# A nanobody against gluconokinase, swap by swap

The nanobody covered a mixed surface of gluconokinase from Dothideomycetidae, built mostly of helices and loops, where nonpolar patches lay among acidic and basic side chains. All structures and binding effects here were computed, not measured, and may be mistaken.

Target sequence: MAAPQAPVADSIAPKNNYTGEKKQLKPTRHRHVWYVTGPAGCGKTTVASFIAGRYSVPYLEGDTFHPPANISKMAAGHPLTDSDRWDWLARVRDAAVNTLSSTSSSSSAPTDGADPISTTSIDPPTHSASSTQASSHDPSSMDGTATPQAVVVTCSGLKKSYRDVLRSVPSGSGIKVHFVYLSLPEEVLYQRVRERVGHYMKESMVRSQIEVLEVPGQDEGDVVSVEAKEKKEVVEGEVREGFERAMAQDEM

Starting nanobody: QLQLVESGGGLVQAGGSMRLSCAASGFISNYVVGWHRQAPGKQRELVAKIVDTSTTYDDSVKGRFTISRDNTKNTVYLQMNSLKVEDTAVYYCAADKYSSDGKTTYWGQGTQVTVSS

Predicted structure:
């Protein structure tokens, strides 16, 4: 059942420097994965950090879950294909699900095994649960008694089929999936992507991202669309309103 | 912000050996990590890099230098054997993180290696 091993500390988003007002989430009927999506340069990290900081939820950077083959391909200067992305997207989804499924273990110590000399490891499961917890670095959550109600994850998710992989959580898991899509006008998107890559290479990569982008439409009812060209405060306000509306609909 | 700290440099006689270490302030298993060097009056050049378990070396050091990583210690090593005077340089560690937003490179401050004849 375990996917590839979950990276122990490397879920590790950059240090979150959020200094704004925090808000404690009310109990909800489901646990929630919130993907922050959009093309390169749209501000995914900023928005994800805002959500994670304001609501004290774990933050995963989706790009950290690329298999080594993808990293090697990108390091060689080659773009990823759709077939390169399926495993990566499943890894991102699985990491998010695992974050919401982890519980602090209070299992009693009788399974600590006997004295060192008497151990014949005929036995079973090295279940020791203590290695599954540290899913949050926020000091305010160090009480550690509860699985998080939500996790925020950055992932470009440019095609609907990619978002469908992210949506494919286990049946009966009690998990709902949401997307915050950071929208930019095409000309701004082109400009920002160009500015982030070397001049010649920028044009081909910009065109590639624009060509594959499938803007979420009405048939994707789990999307909060936010115009990312606006000032930071406006973007964060729209994100806050959309996030809190969706979470409020799931309150107990 | 990932920080990299090199150590292990110093003075060594030609023909000798030396091991450089690059300690990272955080988990680096999915970074591309490399050693670069800059000799006096020359441009900085890649010496060796490691991606997962795959290694690449500059022709001038093949067979003499070995790059390796220990992810449990967040450390990358450069074992340098059969050292030559021409290997004298400041050696820098670099870590590249690839994302949908591009590549970010983190650099250490360097460690001096001096090979005397």
């Amino acid at each position: 059942m375990a996917a590839p091993q979950a990276p122990v500390a490397d879920s590790i988003a950059p240090k979150n420097n959020y200094t704004g007002e925090k808000k404690q989430l009310k109990p909800t009927r489901h646990r929630h994965v919130w993907y922050v999506t959009g093309p390169a340069g749209c501000g995914k990290t900023t928005v994800a950090s805002f959500i994670a900081g304001r609501y004290s939820v774990p933050y995963l950077e989706g790009d950290t879950f690329h298999p080594p083959a993808n990293i090697s391909k990108m390091a060689a200067g080659h773009p990823l294909t759709d077939s390169d992305r399926w495993d990566w997207l499943a890894r991102v989804r699985d990491a998010a699900v695992n974050t919401l499924s982890s519980t602090s273990s209070s299992s009693s110590a009788p399974t600590d095994g006997a004295d060192p000399i008497s151990t014949t490891s005929i036995d079973p499961p090295t279940h020791s649960a203590s290695s599954t917890q540290a899913s949050s670095h926020d000091p305010s959550s160090m009480d550690g008694t509860a699985t998080p109600q939500a996790v925020v994850v950055t992932c470009s998710g440019l095609k609907k089929s990619y978002r469908d992989v992210l949506r494919s959580v286990p049946s009966g898991s009690g998990i709902k999936v949401h997307f915050v899509y950071l929208s930019l006008p095409e000309e701004v998107l082109y400009q920002r992507v160009r500015e982030r890559v070397g001049h010649y290479m920028k044009e081909s990569m910009v065109r590639s991202q624009i060509e594959v982008l499938e803007v979420p439409g009405q048939d994707e009812g789990d999307v909060v669309s936010v115009e990312a060209k606006e000032k930071k405060e406006v973007v964060e306000g729209e994100v806050r309103e959309g996030f809190e509306r969706a979470m409020a609909q799931d309150e107990m | 912000q990932l920080q990299l700290v090199e150590s292990g440099g110093g003075l060594v006689q030609a023909g000798g050996s030396m091991r450089l270490s690059c300690a990272a302030s955080g988990f680096i298993s999915n970074y591309v990590v490399g050693w670069h060097r800059q000799a006096p009056g020359k441009q900085r050049e890649l010496v060796a890099k490691i991606v997962d378990t795959s290694t690449t070396y500059d022709d001038s050091v093949k067979g003499r230098f070995t790059i390796s990583r220990d992810n449990t210690k967040n450390t990358v090593y450069l074992q340098m054997n059969s050292l030559k005077v021409e290997d004298t340089a400041v050696y820098y560690c670099a870590a590249d993180k690839y994302s949908s937003d591009g590549k970010t490179t983190y650099w250490g401050q360097g460690t001096q290696v001096t090979v005397s004849s």

Residues were numbered sequentially along each chain, not by an antibody scheme. Every swap was in the binder, whose recognition loops are CDR1, CDR2 and CDR3. Each variant was made from and compared with the current lead, initially the starting nanobody.

## Y98P+S99L

In CDR3, Y98 rested on target M74 and A75, and S99 on target D63. Replacing both was computed to be strongly unfavorable. No reliable binding pose emerged. Proline removed an aromatic ring and restricted the backbone, while leucine may have suited the neighboring acid poorly; either could have been responsible.

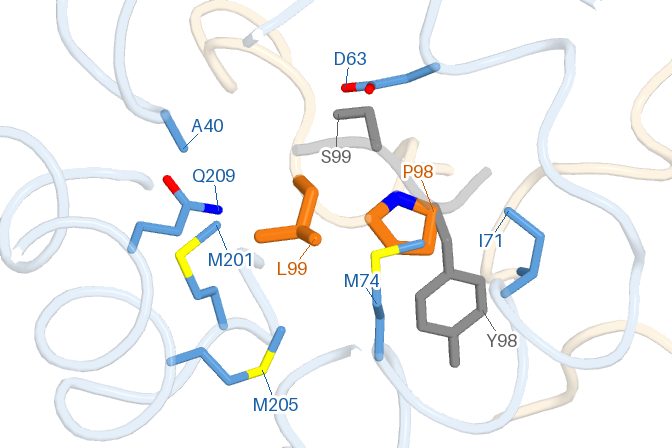
Y98P+S99L near target D63, I71 and M74, with old side chains gray, new ones orange and target residues blue. Throughout, dashed lines are the polar contacts of just the one model drawn; the discussion ignores those that don't recur across predictions.

## S100E+D101E

CDR3 residue S100 hydrogen-bonded to target D63, while D101 formed salt bridges with target K44 and R196 and bonded to the G41 backbone. The double swap was predicted to stabilize the complex and became the current lead.

In a shifted pose, E100 lay against target L80, formed a salt bridge with R85 and bonded through its backbone to Q209. E101 kept target K44 and met A40, and binder S99 took over hydrogen bonding to target D63. Glutamate's reach toward arginine plausibly helped, though the swaps were not separated.

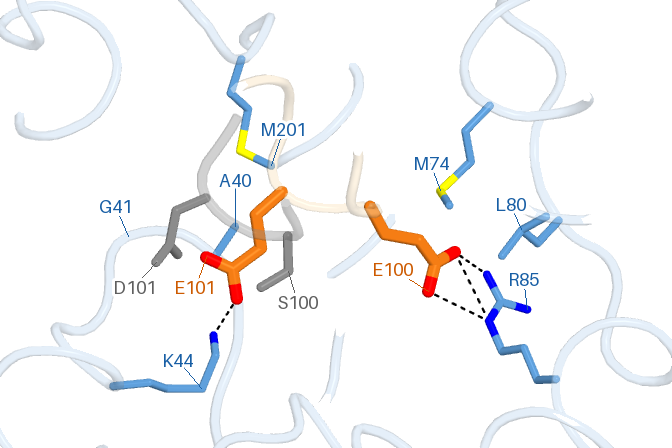
S100E+D101E with target A40, K44, L80 and R85.

## F27M+T104Y

F27 in CDR1 touched target P7 and D10; T104 in CDR3 had no steady partner. A large destabilization was predicted for this variant. It could not be placed confidently, leaving the lost ring and the added bulk both as possible causes.

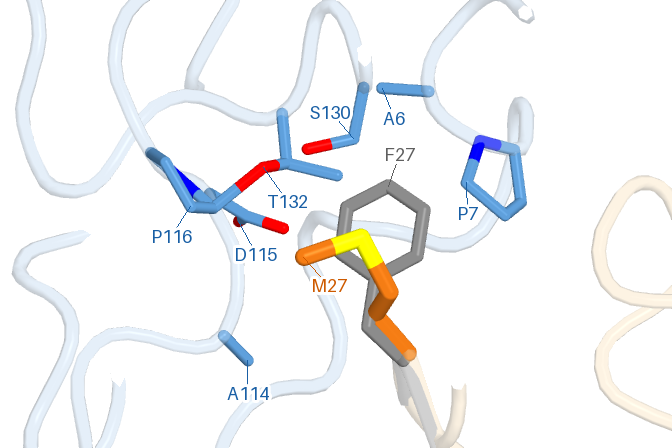
F27M, overlaid on the earlier design's pose, near target A6, P7 and P116.

## D52Y+E101M

D52 in CDR2 sat against target P68, and binder E101 contacted target A40 and K44. Together the swaps were computed to be highly unfavorable. Y52 still met P68, and M101 touched target A40, M205 and Q209. The K44 salt bridge and binder S99's hydrogen bond disappeared, perhaps without enough new packing to compensate.

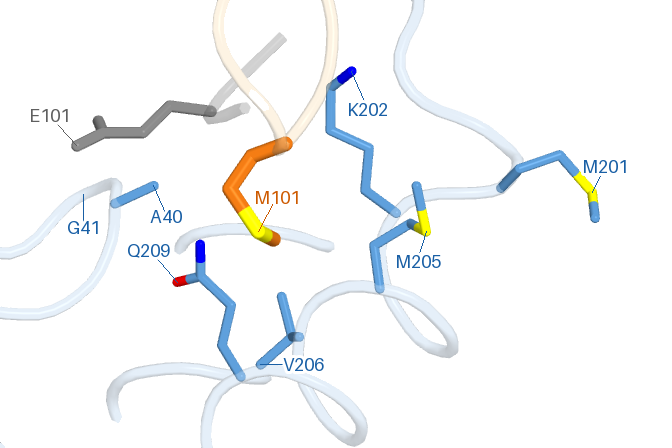
E101M with target A40, M205 and Q209.

## N30M+Y98E

N30 in CDR1 hydrogen-bonded to the backbone of target T64, while binder Y98 covered target M74 and A75. This pair was predicted to destabilize the complex. Both new side chains kept those neighbors and added target I71. However, methionine could not supply the hydrogen bond, and glutamate put a charge on a nonpolar helical patch, both plausible costs.

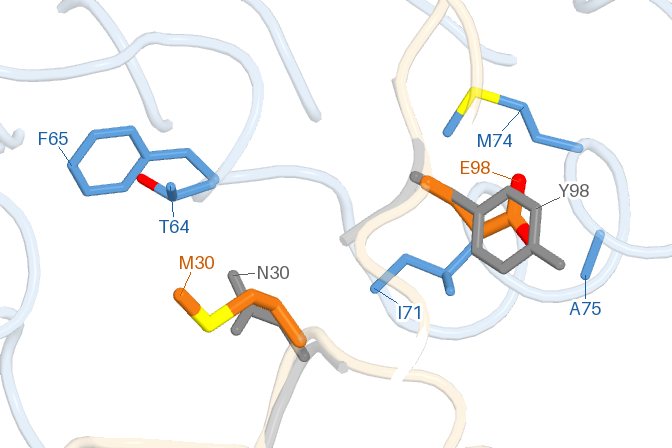
N30M+Y98E with target T64, I71, M74 and A75.

## Y98F+E100Y

Binder Y98 leaned on target M74 and A75, and E100 engaged target L80, R85 and Q209. The computed effect was strongly unfavorable, with no dependable pose. Losing the charge opposite R85 seemed a likelier cause than losing a hydroxyl at position 98, but this variant could not distinguish them.

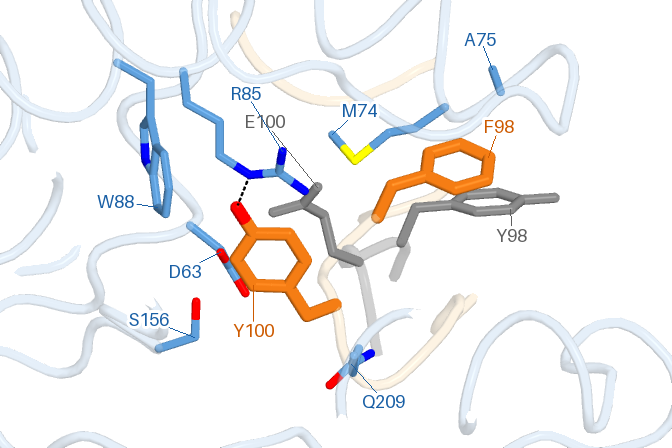
Y98F+E100Y with target M74, A75, R85 and W88.

## N30H+K103F

Binder N30 bonded to the target's T64 backbone, and K103 in CDR3 only grazed target Y200. Predicted stability was about unchanged, so the current lead stayed. H30 preserved the hydrogen bond, while F103 packed against Y200 and bonded through its backbone to target H199 and Y200. The contacts did not explain the absence of a gain.

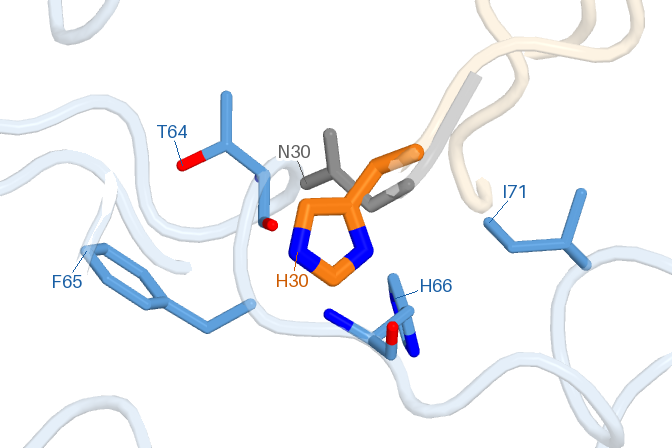
N30H with target T64, F65, H66 and I71.

## E100L+E101M

These CDR3 glutamates formed salt bridges with target R85 and K44, respectively. Making both nonpolar was predicted to destabilize the complex severely. No trustworthy pose remained, possibly because the loop had lost the charge pairing that positioned it.

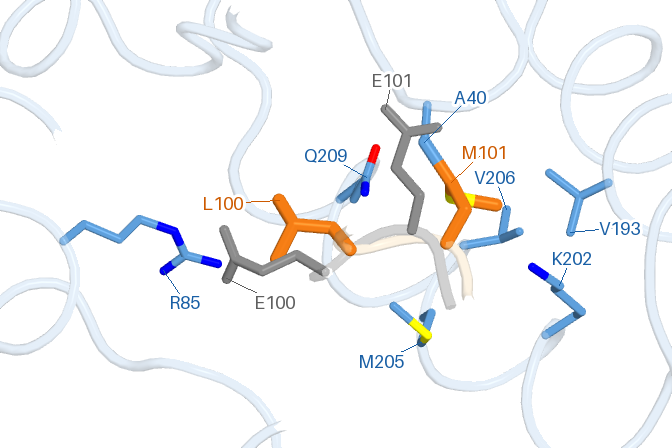
E100L+E101M with target A40, R85, M205 and Q209.

## K97L+E101Y

K97 in CDR3 merely brushed target T64, while E101 touched target A40 and paired with K44. The combination was computed to be favorable and was carried forward.

The pose shifted, setting L97 against target E61, D63 and T64, and Y101 against target A40, L158 and Q209. The binder's framework also engaged, with Q3 on target P14 and K15, and V5 on target I12. Broader packing apparently outweighed losing the K44 salt bridge and binder S99's contacts, although neither swap could be credited alone.

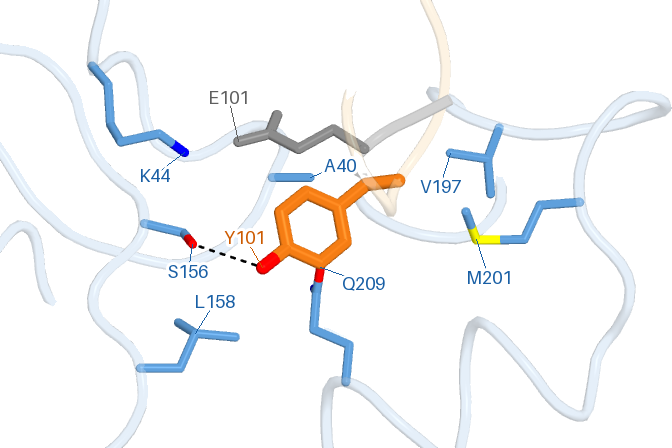
E101Y with target A40, K44, L158 and Q209.

## S29Y+V51L

S29 in CDR1 lacked a consistent contact, and V51 in CDR2 skimmed target I71 and S72. Enlarging both was computed to be roughly neutral, and neither swap was kept. Y29 reached target P4 and P68, and L51 met target I71, but the framework contacts of Q3 and V5 vanished, perhaps cancelling the gain.

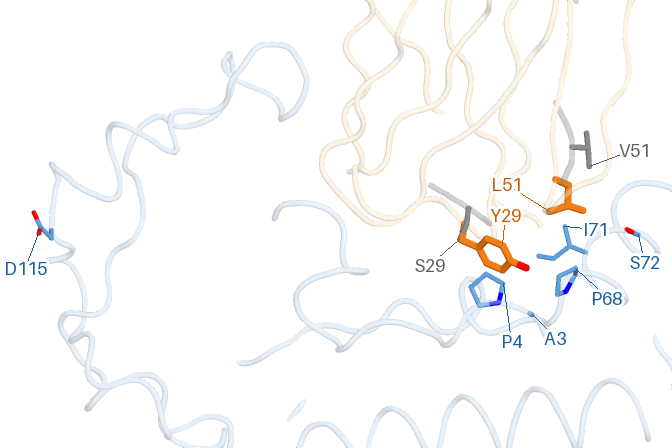
S29Y+V51L with target P4, P68, I71 and S72.

## Y101D

Binder Y101 lay among target A40, L158 and Q209. Restoring the original aspartate was predicted to destabilize the complex. D101 retained A40 and made a backbone hydrogen bond to target R196, but sat close to the negative charge of target D63. Repulsion and lost ring packing probably explained the preference for tyrosine.

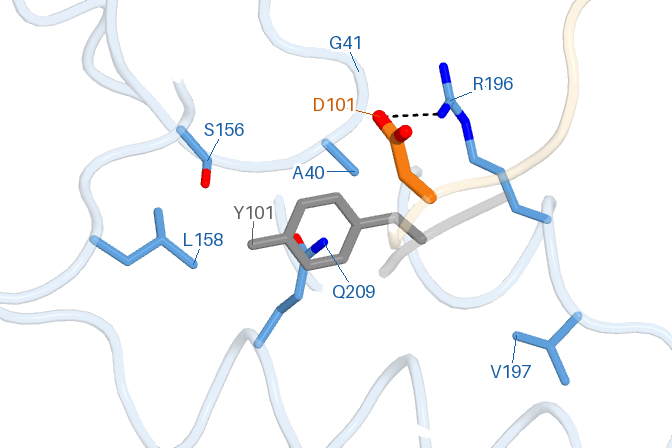
Y101D with target A40, L158, R196 and Q209.

## G102Q

G102 in CDR3 made only glancing contact with target M201. Glutamine left predicted stability essentially level and was not adopted. Q102 settled on target A40 as binder Y101 lost it, suggesting an even trade.

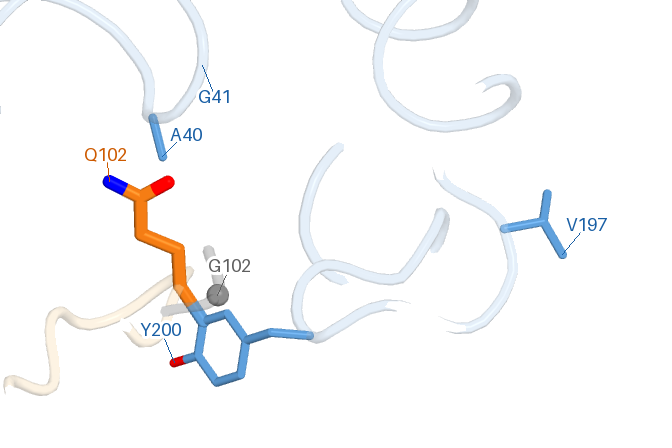
G102Q with target A40, G41, V197 and Y200.

## E100L

Binder E100 rested on target L80 and paired with R85. Leucine alone was computed to be very unfavorable. The variant had no convincing pose, suggesting that nonpolar bulk could not replace the carboxylate facing arginine.

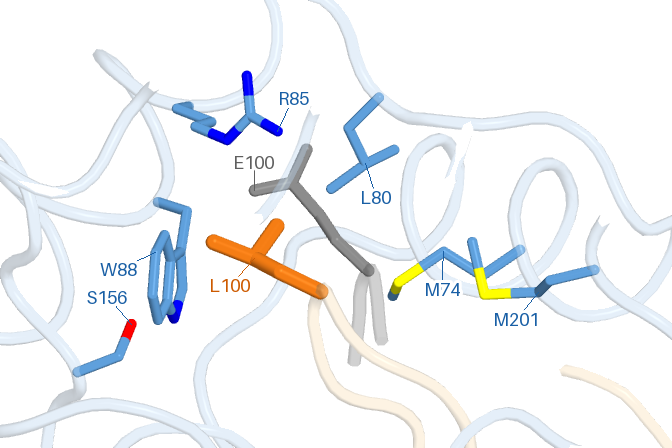
E100L with target M74, L80, R85 and W88.

## F27Y+Y31W

In CDR1, F27 now contacted target P124, and Y31 touched target T64. The prediction for these larger rings was unfavorable. W31 kept T64, but Y27 had no steady partner, and framework contacts with target I12 and P14 were lost. The shifted pose probably cost more than binder N30's new hydrogen bond to the target's H66 backbone returned.

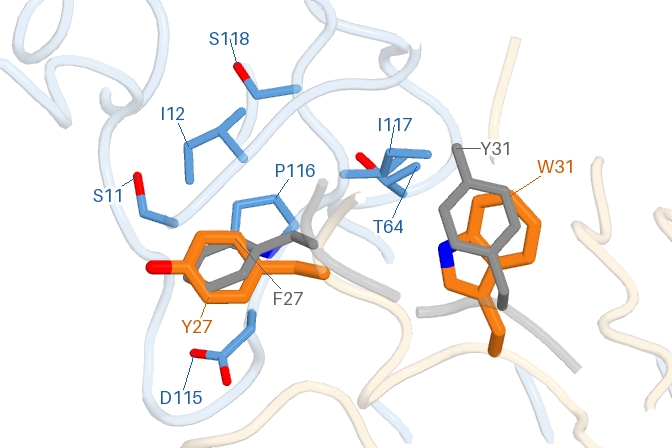
F27Y+Y31W with target I12, T64 and P116.

## E100T

The current lead's E100 still held target L80 and R85. Threonine was predicted to destabilize the complex greatly. T100 hardly reached target M74, L80, R85 or M205, and binder Q3 and V5 lost their contacts. Polarity alone seemed insufficient without glutamate's length and charge.

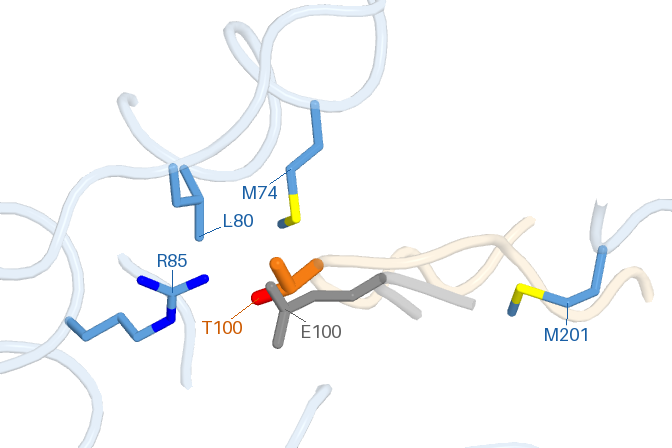
E100T with target M74, L80, R85 and M201.

## K103F

Binder K103 had only marginal contact with target Y200. On its own, phenylalanine was computed to be favorable, and this variant became the current lead.

F103 packed against Y200 and the two backbones hydrogen-bonded; binder T104 gained a hydrogen bond to target H199, while Y101 left target A40. The ring likely helped seat CDR3 along this target loop. Its earlier neutral showing could have reflected the accompanying N30H or the different residues at binder positions 97 and 101.

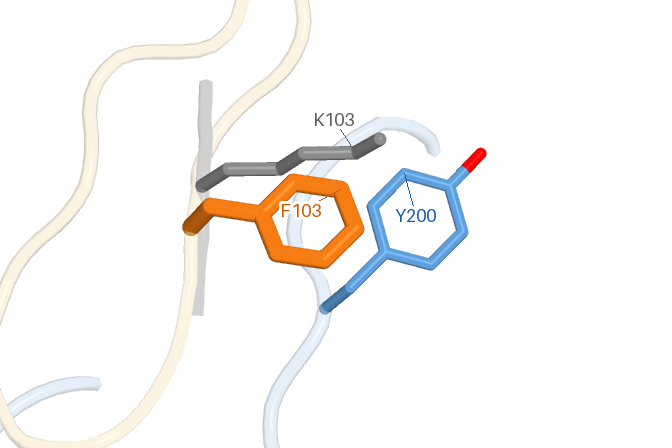
K103F beside target Y200.

## G102I+T105D

In CDR3, G102 lightly touched target Y200 and M201, and T105 shared a backbone hydrogen bond with target G198. Swapping both was predicted to be strongly destabilizing, and no pose could be assigned with confidence. Branched isoleucine may have distorted the loop, or aspartate may have disturbed the backbone pairing.

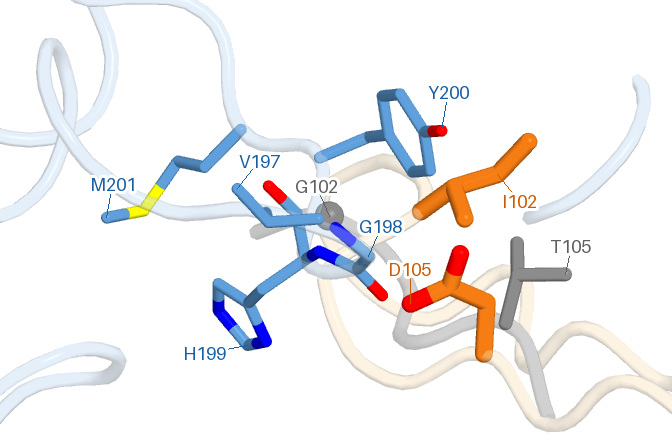
G102I+T105D, overlaid on the earlier design's pose, with target G198, H199, Y200 and M201.

## The resulting design

The best design carried K97L+S100E+D101Y+K103F relative to the start. It was computed to be far more favorable than the starting nanobody, with a confidently modelled interface.

Final sequence: QLQLVESGGGLVQAGGSMRLSCAASGFISNYVVGWHRQAPGKQRELVAKIVDTSTTYDDSVKGRFTISRDNTKNTVYLQMNSLKVEDTAVYYCAADLYSEYGFTTYWGQGTQVTVSS

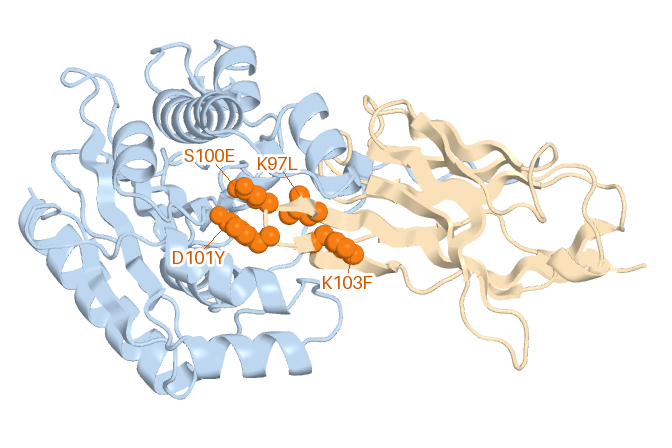
The whole final complex, with the target pale blue, the binder pale orange and side chains differing from the start as orange spheres.

## What this target wants from a binder

The predictions favored a CDR3 that combined a charged anchor with broad packing. The clearest preference was glutamate at binder position 100, reaching target R85 beside L80. Tyrosine suited position 101, against target L158, M205 and Q209, and phenylalanine suited 103, against target Y200. Leucine at 97 packed on target E61, D63 and T64 but was never tested alone.

Retained binder residues completed the interface: aromatic Y98 on target M74 and A75, hydrogen-bonding N30 at target T64, the CDR1 rings F27 and Y31, and T104 and T105 bonded to target H199 and G198.

The predictions argued against nonpolar or short side chains at binder position 100 and aspartate at 101. More tentatively, because the evidence came from paired swaps, they disfavored proline or an acid at 98, replacing F27, and combining a branched residue at 102 with an acid at 105. Added contacts brought no predicted benefit in several variants that lost the framework's hold on target I12 to K15.